# Nanobody mutations at the surface of an ArsR/SmtB family transcription factor

This site asks a binder to cover exposed aromatic and aliphatic side chains while accommodating the acidic and basic residues among them. It spans helices, strands and a loop of an ArsR/SmtB family transcription factor from Spirosoma sp. KNUC1025.

Target sequence: MTDLTIDRVAEVLEAMAHPMRVRILATLAGKHHMTLGTLEQQLEISFPVLSSHLAQLKDQNILTSEYQGNEVCYSLADASLQKVASLLRAKYC

Starting nanobody (VHH): EVQLVESGGGVVQPGGSLRLSCVASRITFPILVWAWYRQTPGNQRDWLATINNKGEAGYADSVKGRFTVSRDNAKNTVYLQMNSLRPEDTALYYCRDLATDYWGQGTLVTVSS

Computed backbone of the complex, before any changes:
Amino acid sequence: MTDLTIDRVAEVLEAMAHPMRVRILATLAGKHHMTLGTLEQQLEISFPVLSSHLAQLKDQNILTSEYQGNEVCYSLADASLQKVASLLRAKYC
Amino acid sequence: EVQLVESGGGVVQPGGSLRLSCVASRITFPILVWAWYRQTPGNQRDWLATINNKGEAGYADSVKGRFTVSRDNAKNTVYLQMNSLRPEDTALYYCRDLATDYWGQGTLVTVSS
Repeated sequence: MTDLTIDRVAEVLEAMAHPMRVRILATLAGKHHMTLGTLEQQLEISFPVLSSHLAQLKDQNILTSEYQGNEVCYSLADASLQKVASLLRAKYC
Repeated sequence: EVQLVESGGGVVQPGGSLRLSCVASRITFPILVWAWYRQTPGNQRDWLATINNKGEAGYADSVKGRFTVSRDNAKNTVYLQMNSLRPEDTALYYCRDLATDYWGQGTLVTVSS
């Protein structure tokens, strides 16, 4: 591993390292995508709080988003992140 | 295809106010979630504020209480009202469609006496 690769891994882990962001990852584990509205309901938090966490995860390419009609859908960015989220979910159950 | 253009930047003294605008064009669908970011040289862009299509807004701690985000859907425009400006608010300010990662080119705000 290069020093640049180590720094990048640390940035990704740091972006995940918050109770709310872990909850977002666990909620998306095993799912194709979820709308913003469904995330708000399942997490029982308001948009102002949720939006900062979603922005931080998107900025590190942990989440992706797209329009689906008049709504925004979020998903984990790739299959490797799905595996990480699934392992985290398994440990909390 | 989507084009975002910021405006309203300039030089302002500490304690002053400035209102930024960002207009979306070439859109087939209204921007659902707008965000404002800022960037200083040599640093990553910092998230400042987000506003959804219902007008609900979120803010970074560093600007909470001083900055207000709003939107005008008829004009495809998002605004950032910046009050009580400080020298550390000097930066290039960007708007963003948070849902699709489109960015504007930025507008410069300089806070100095």

All structures and outcomes here are computed predictions, untested by experiment. Numbering runs sequentially along each chain and follows no antibody scheme. Each round mutates the template, meaning the best binder so far. Residues belong to the binder unless marked as the target's.

## Round 1: N52E and A99N

N52 in CDR2 rests on target F47. A99 in CDR3 lies against target Y67 and V72, with a backbone hydrogen bond to target S65. In terms of binding, the pair presumably makes the nanobody far inferior to the template.

The variant cannot be placed reliably on the target. An acid near target E40 and an amide in a nonpolar spot are both plausible causes.

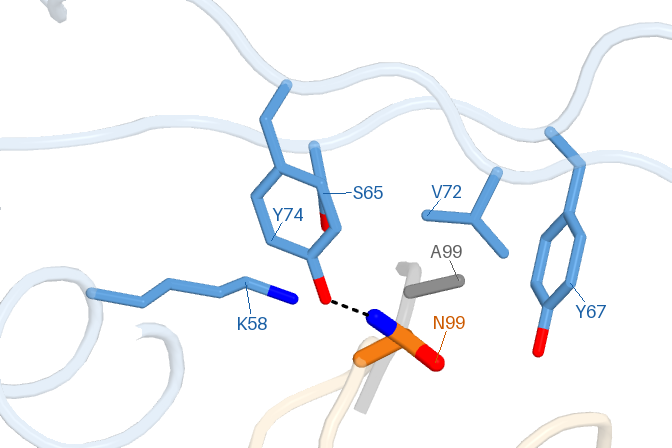
A99N near target S65, Y67 and V72, with the old side chain gray, the new one orange and target residues blue. Dashes in these pictures mark polar contacts in a single prediction; the text counts only contacts that most of the models share.

## Round 2: N52R and T100S

N52 touches only target F47, and T100 in CDR3 leans on target Y67. The double change is predicted to help binding, and it becomes the template.

R52 lies along target L36 and F47 and forms a salt bridge with target E40, while S100 makes no lasting contact. Arginine probably suits this patch because its hydrocarbon stem covers nonpolar surface as its charged tip reaches the acid, though this round does not separate the two mutations.

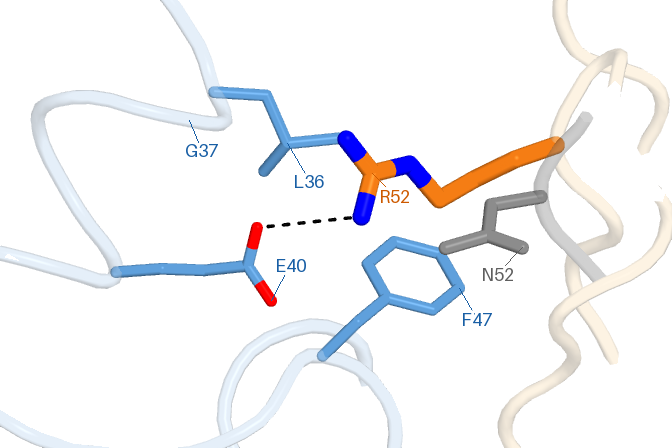
N52R beside target L36, E40 and F47.

## Round 3: R52N and E56W

R52 bridges to target E40. E56, also in CDR2, sits near that same acid and touches target F47 and P48. With these mutations, the modelled hold on the target loosens, and the template stays.

N52 keeps only target F47, and W56 touches the same two residues as the glutamate did. Removing a like charge apparently fails to repay the loss of arginine's contacts.

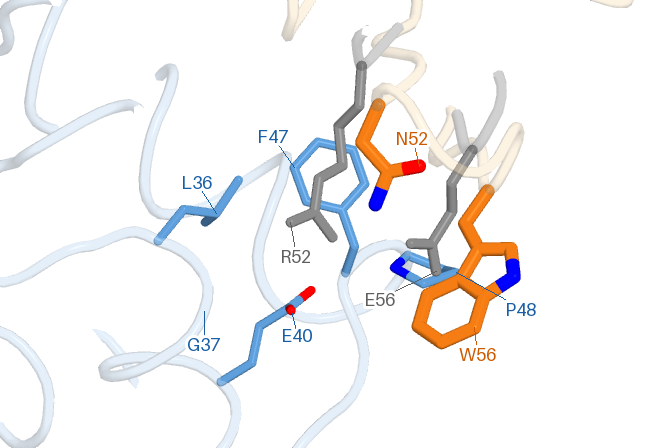
E56W and R52N with target L36, E40, F47 and P48.

## Round 4: A99D

In the template, A99 touches target E66 and Y67. A99D on the binder sends predicted binding far down and is dropped.

The nanobody adopts a different pose, with D99 hydrogen bonding to target T35 and T38. A carboxylate is probably unwelcome at the original spot, where it would lose water next to the acidic target E66.

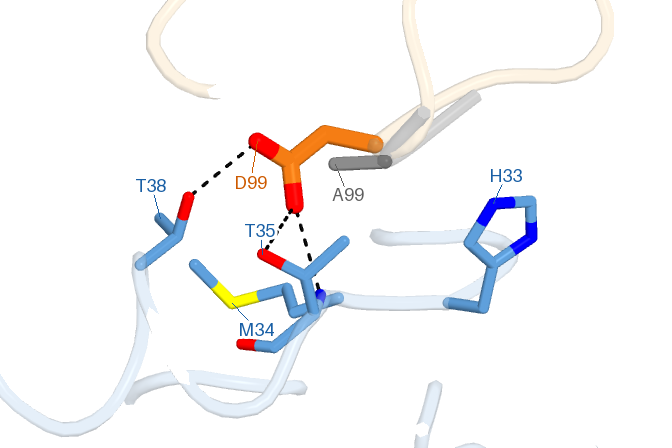
A99D near target T35 and T38, with the old binder laid onto the new pose.

## Round 5: V33I

V33 in CDR1 contacts target V72. Computed binding by the V33I variant resembles that of the template, which is retained.

I33 meets the same valine, while small gains and losses elsewhere seem to cancel. The extra carbon appears to fit without adding much.

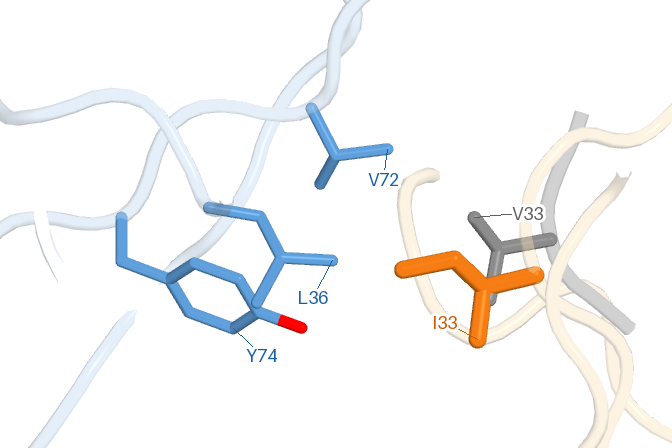
V33I near target L36, V72 and Y74.

## Round 6: F29L and G58R

F29 in CDR1 rests on target Y67, and G58 in CDR2 grazes target F47, P48 and S51. These mutations are expected to make the binder far inferior to the template.

No dependable pose emerges. Arginine may be too large for the space around the glycine, but a cost from F29L cannot be excluded.

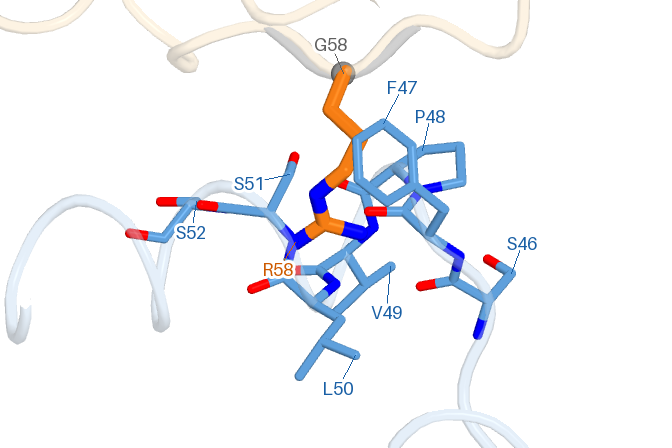
G58R near target F47, P48 and S51, with the variant laid onto the earlier design's pose.

## Round 7: R52E

R52 covers target L36 and F47 and pairs with target E40. The charge reversal hurts predicted binding, so arginine stays.

E52 retains target F47 but loses both the leucine contact and the salt bridge. A new bridge from D101 to target K58 apparently does not compensate. This single mutation supports a contribution from arginine itself.

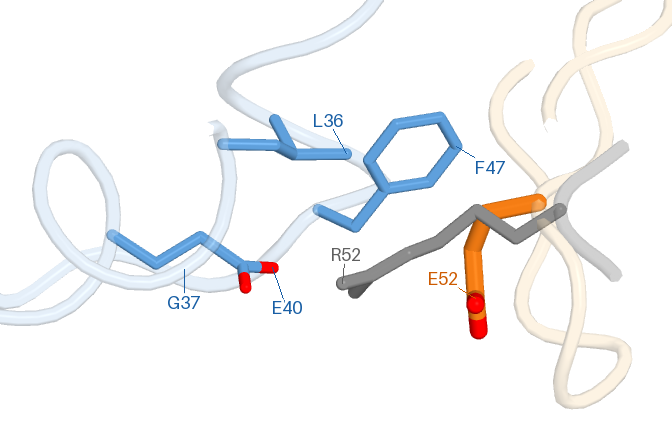
R52E beside target L36, E40 and F47.

## Round 8: R52Y

Tyrosine now replaces the arginine that spans target L36, F47 and E40. With R52Y, the computed hold loosens sharply, and the template stands.

Y52 still covers both nonpolar residues but makes no salt bridge, while T50 loses target F47 and E56 loses target P48. Nonpolar contact alone seems insufficient. The rigid ring may also disturb its neighbours, which could explain why it fares worse than glutamate.

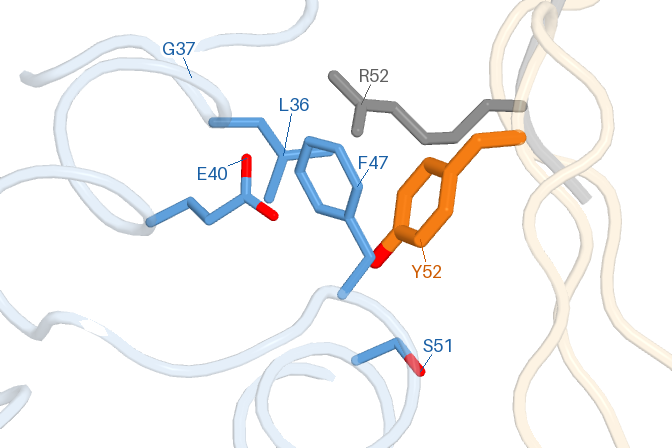
R52Y with target L36, E40, F47 and S51.

## Round 9: L32N and E56R

L32 in CDR1 touches target Y67 and N70, and its backbone hydrogen bonds to that tyrosine. E56 lies on target F47 and P48, near target E40. Together, the mutations take predicted binding far below the template's.

The complex has no trustworthy arrangement. Although R56 looks complementary to the nearby acid, it might repel R52, and asparagine may forfeit leucine's nonpolar packing.

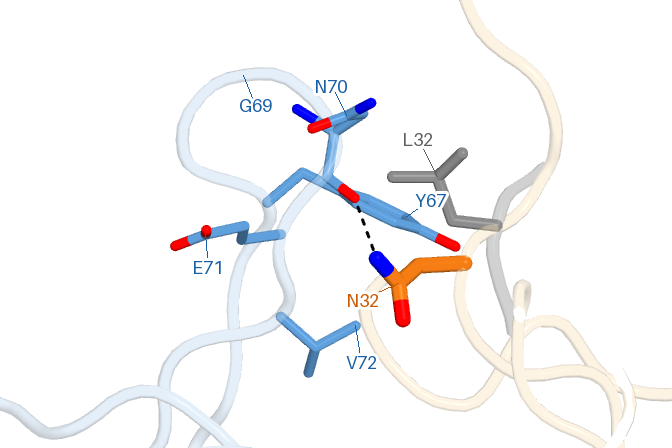
L32N near target Y67, N70 and V72.

## Round 10: G58F and D97S

G58 skims target F47, P48 and S51, while D97 in CDR3 lies against target Y67 and hydrogen bonds to it. Modelled binding by this variant trails far behind that of the template.

Its placement is too uncertain for contacts to be read. Crowding at position 58, loss of the aspartate's hydrogen bond, or both could be responsible.

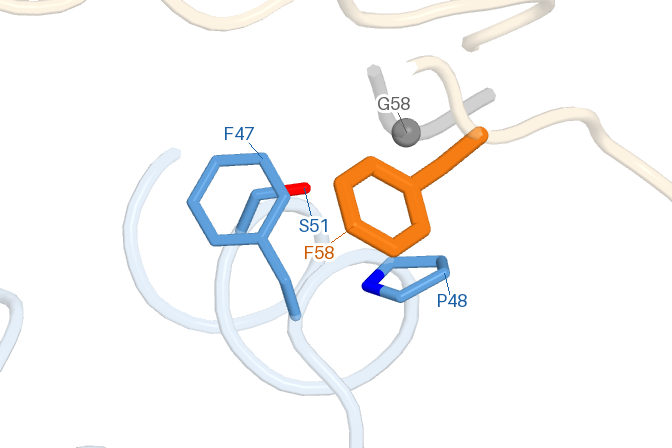
G58F beside target F47, P48 and S51.

## Round 11: L98F

L98 in CDR3 touches target K58 and makes backbone hydrogen bonds to target K58 and S65. L98F presumably makes the binder superior to the template in binding, and it is carried forward.

F98 keeps these interactions and also reaches target A55 and Y74, while neighbouring A99 regains its backbone bond to target S65. The larger ring likely fills the space between helix and strand more completely.

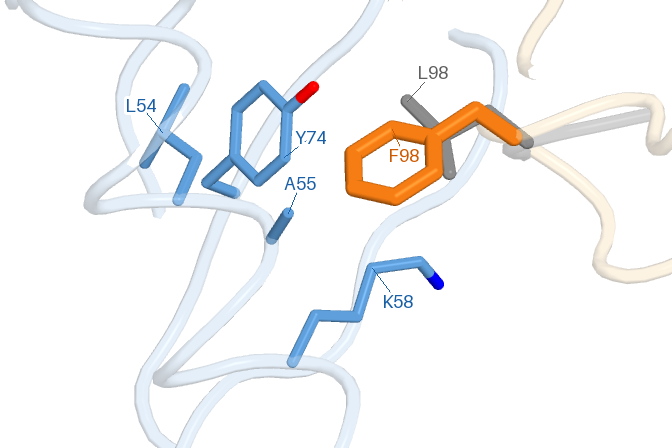
L98F among target L54, A55, K58 and Y74.

## Round 12: R96K and D101E

In CDR3, R96 forms a salt bridge with target D59 close to target K58, and D101 pairs with that lysine. The change is predicted to hurt binding badly and is not kept.

Both bridges vanish, leaving K96 near a like charge, and F98 loses target S65 and Y74. Since both charges are preserved, side-chain length and shape appear to matter here.

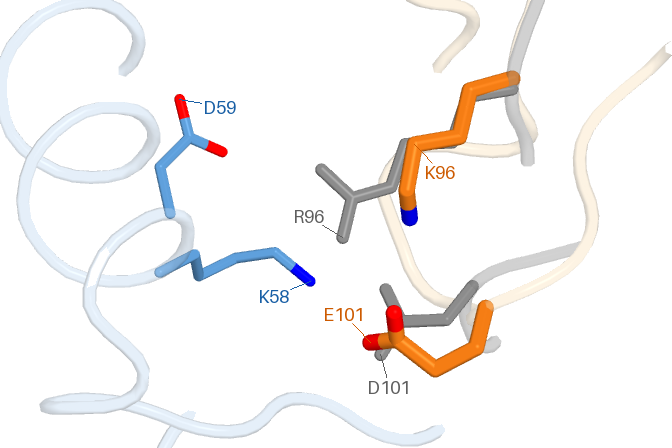
R96K and D101E with target K58 and D59.

## Round 13: F29A

In the current template, F29 has no persistent contact with the target. With F29A, the predicted hold is essentially unchanged, and the template keeps phenylalanine.

A29 makes no lasting contact either, which suggests that the ring is dispensable in this background.

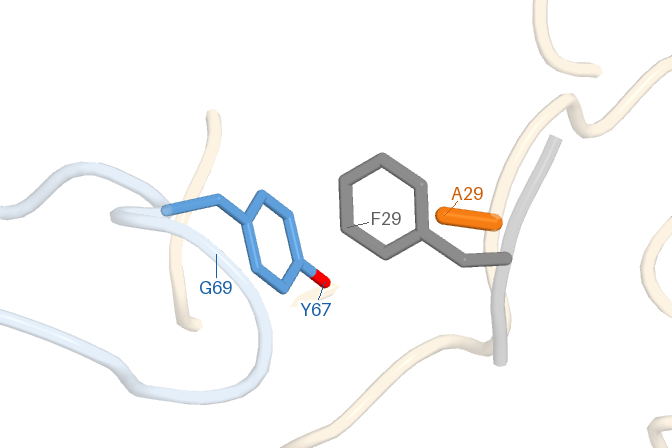
F29A near target Y67 and G69.

## Round 14: R52M and R96L

R52 and R96 form salt bridges with target E40 and D59, respectively. R52M with R96L on the binder brings expected binding far down from the template's.

No reliable pose is found. Neither replacement can pair with an acid, so losing both bridges is a likely cause, although each mutation's share is unknown.

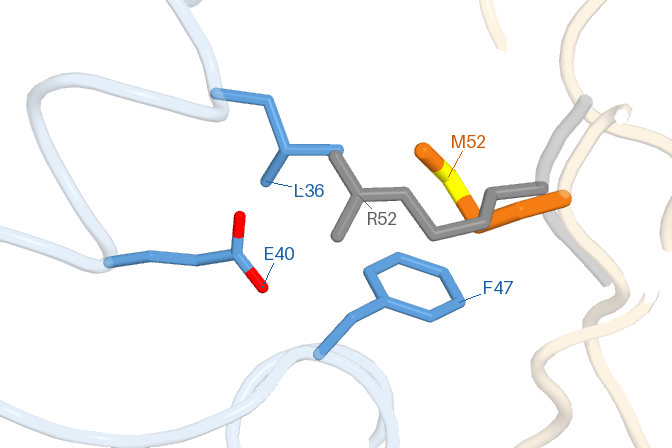
R52M beside target L36, E40 and F47.

## Round 15: F29R and A99V

F29 lacks a steady partner, while A99 touches target Y67 and V72 and bonds through its backbone to target S65. Predicted binding by the variant surpasses that of the template, and both mutations are adopted.

R29 settles against target Y67. V99 keeps alanine's interactions and adds packing against target S65 and E66. Valine plausibly covers the strand better without the polar group of asparagine or aspartate, but either mutation could supply the gain.

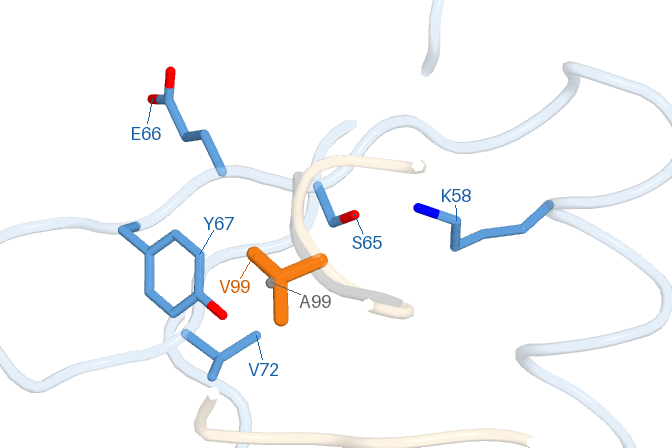
A99V with target S65, E66, Y67 and V72.

## Round 16: F98Y

F98 now nestles among target L54, A55, K58 and Y74. In terms of modelled binding, F98Y makes the nanobody far inferior to the template.

Y98 gains a hydrogen bond to the backbone of target A55 but loses target L54 and Y74, along with its backbone bond to target S65. The bridge from D101 to target K58 also goes. The hydroxyl probably prevents the ring from seating in its largely nonpolar niche.

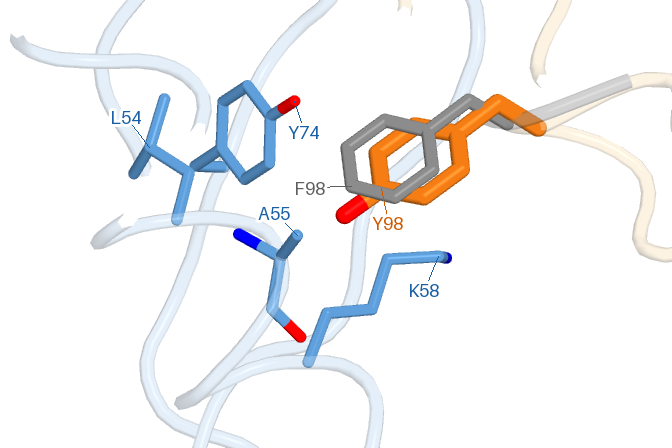
F98Y among target L54, A55, K58 and Y74.

## Round 17: L32I and G58N

L32 contacts target Y67, N70, E71 and V72, and G58 only brushes target F47, P48 and S51. The change greatly hurts computed binding and is discarded.

I32 loses target N70 and E71. N58 hydrogen bonds to the backbone of target P48, yet F98 loses its bond to target S65. Isoleucine's branching may fit the loop poorly, or a side chain at position 58 may shift the binder.

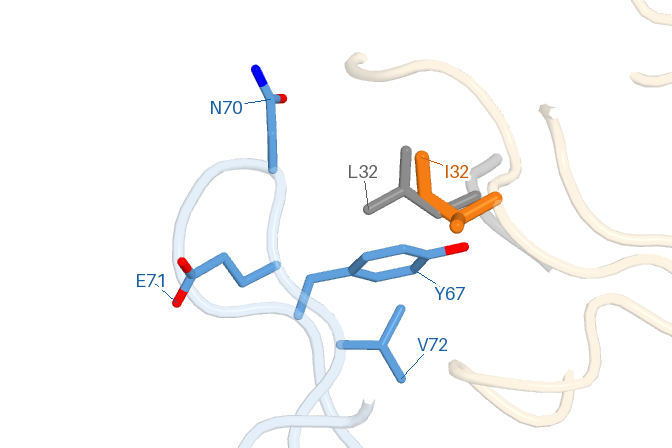
L32I near target Y67, N70, E71 and V72.

## Round 18: V33I and K54S

V33 lightly touches target F47 and V72, and K54 in CDR2 has no regular target partner. With both mutations, the expected hold is about the same, so the template remains.

I33 makes fuller contact with both residues, and S54 stays unengaged. As in round 5, isoleucine seems tolerated, and the contacts do not explain why closer packing brings no gain.

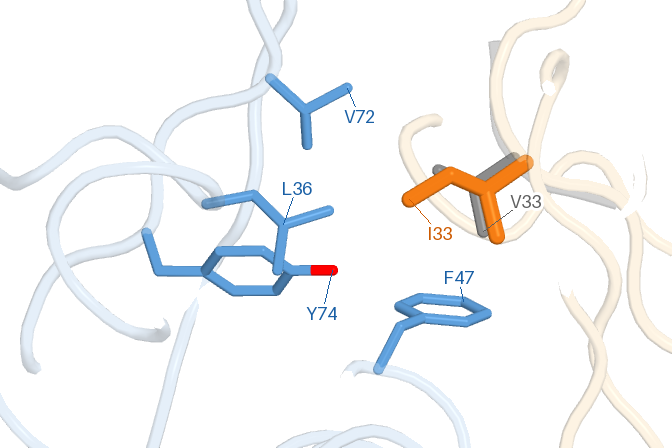
V33I with target L36, F47, V72 and Y74.

## The design with F29R, N52R, L98F, A99V and T100S

The best design overall is the template from round 15, which also carries the mutations of rounds 2 and 11. Its predicted binding is far better than that of the starting nanobody, and its interface is modelled with confidence.

Final sequence: EVQLVESGGGVVQPGGSLRLSCVASRITRPILVWAWYRQTPGNQRDWLATIRNKGEAGYADSVKGRFTVSRDNAKNTVYLQMNSLRPEDTALYYCRDFVSDYWGQGTLVTVSS

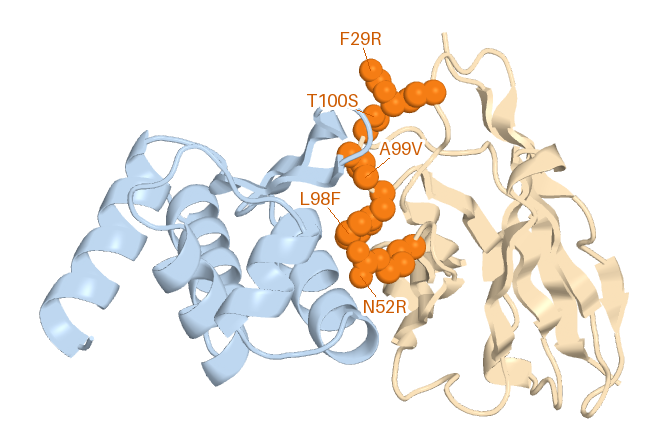
The whole final complex, with the target pale blue, the binder pale orange and side chains that differ from the start as orange spheres.

## What this target wants from a binder

The predictions favor nonpolar side chains in CDR3, supported by backbone hydrogen bonds to target K58 and S65. Phenylalanine is the best residue tried at position 98, between target L54, A55 and Y74. Position 99 suits a compact alanine or valine, the latter tested only alongside R29. L32 and D97 complete the contacts around target Y67, though neither is varied alone.

Around this core, the models favor three salt bridges: R52 to target E40, R96 to target D59 and D101 to target K58. The evidence is clearest for R52, which also covers target L36 and F47. Framework residues Y37 and W47 contact the target too, but are never varied.

The predictions argue against a hydroxyl on the ring at 98, an acid at 99, and glutamate or tyrosine at 52. Even charge-preserving replacements at 96 and 101 fare poorly together. Glycine is the cautious choice at 58, where every replacement does badly, although always with a second mutation. Positions 29, 33 and 54 appear more forgiving. A new hydrogen bond seems a poor trade here when it costs existing packing or backbone bonds.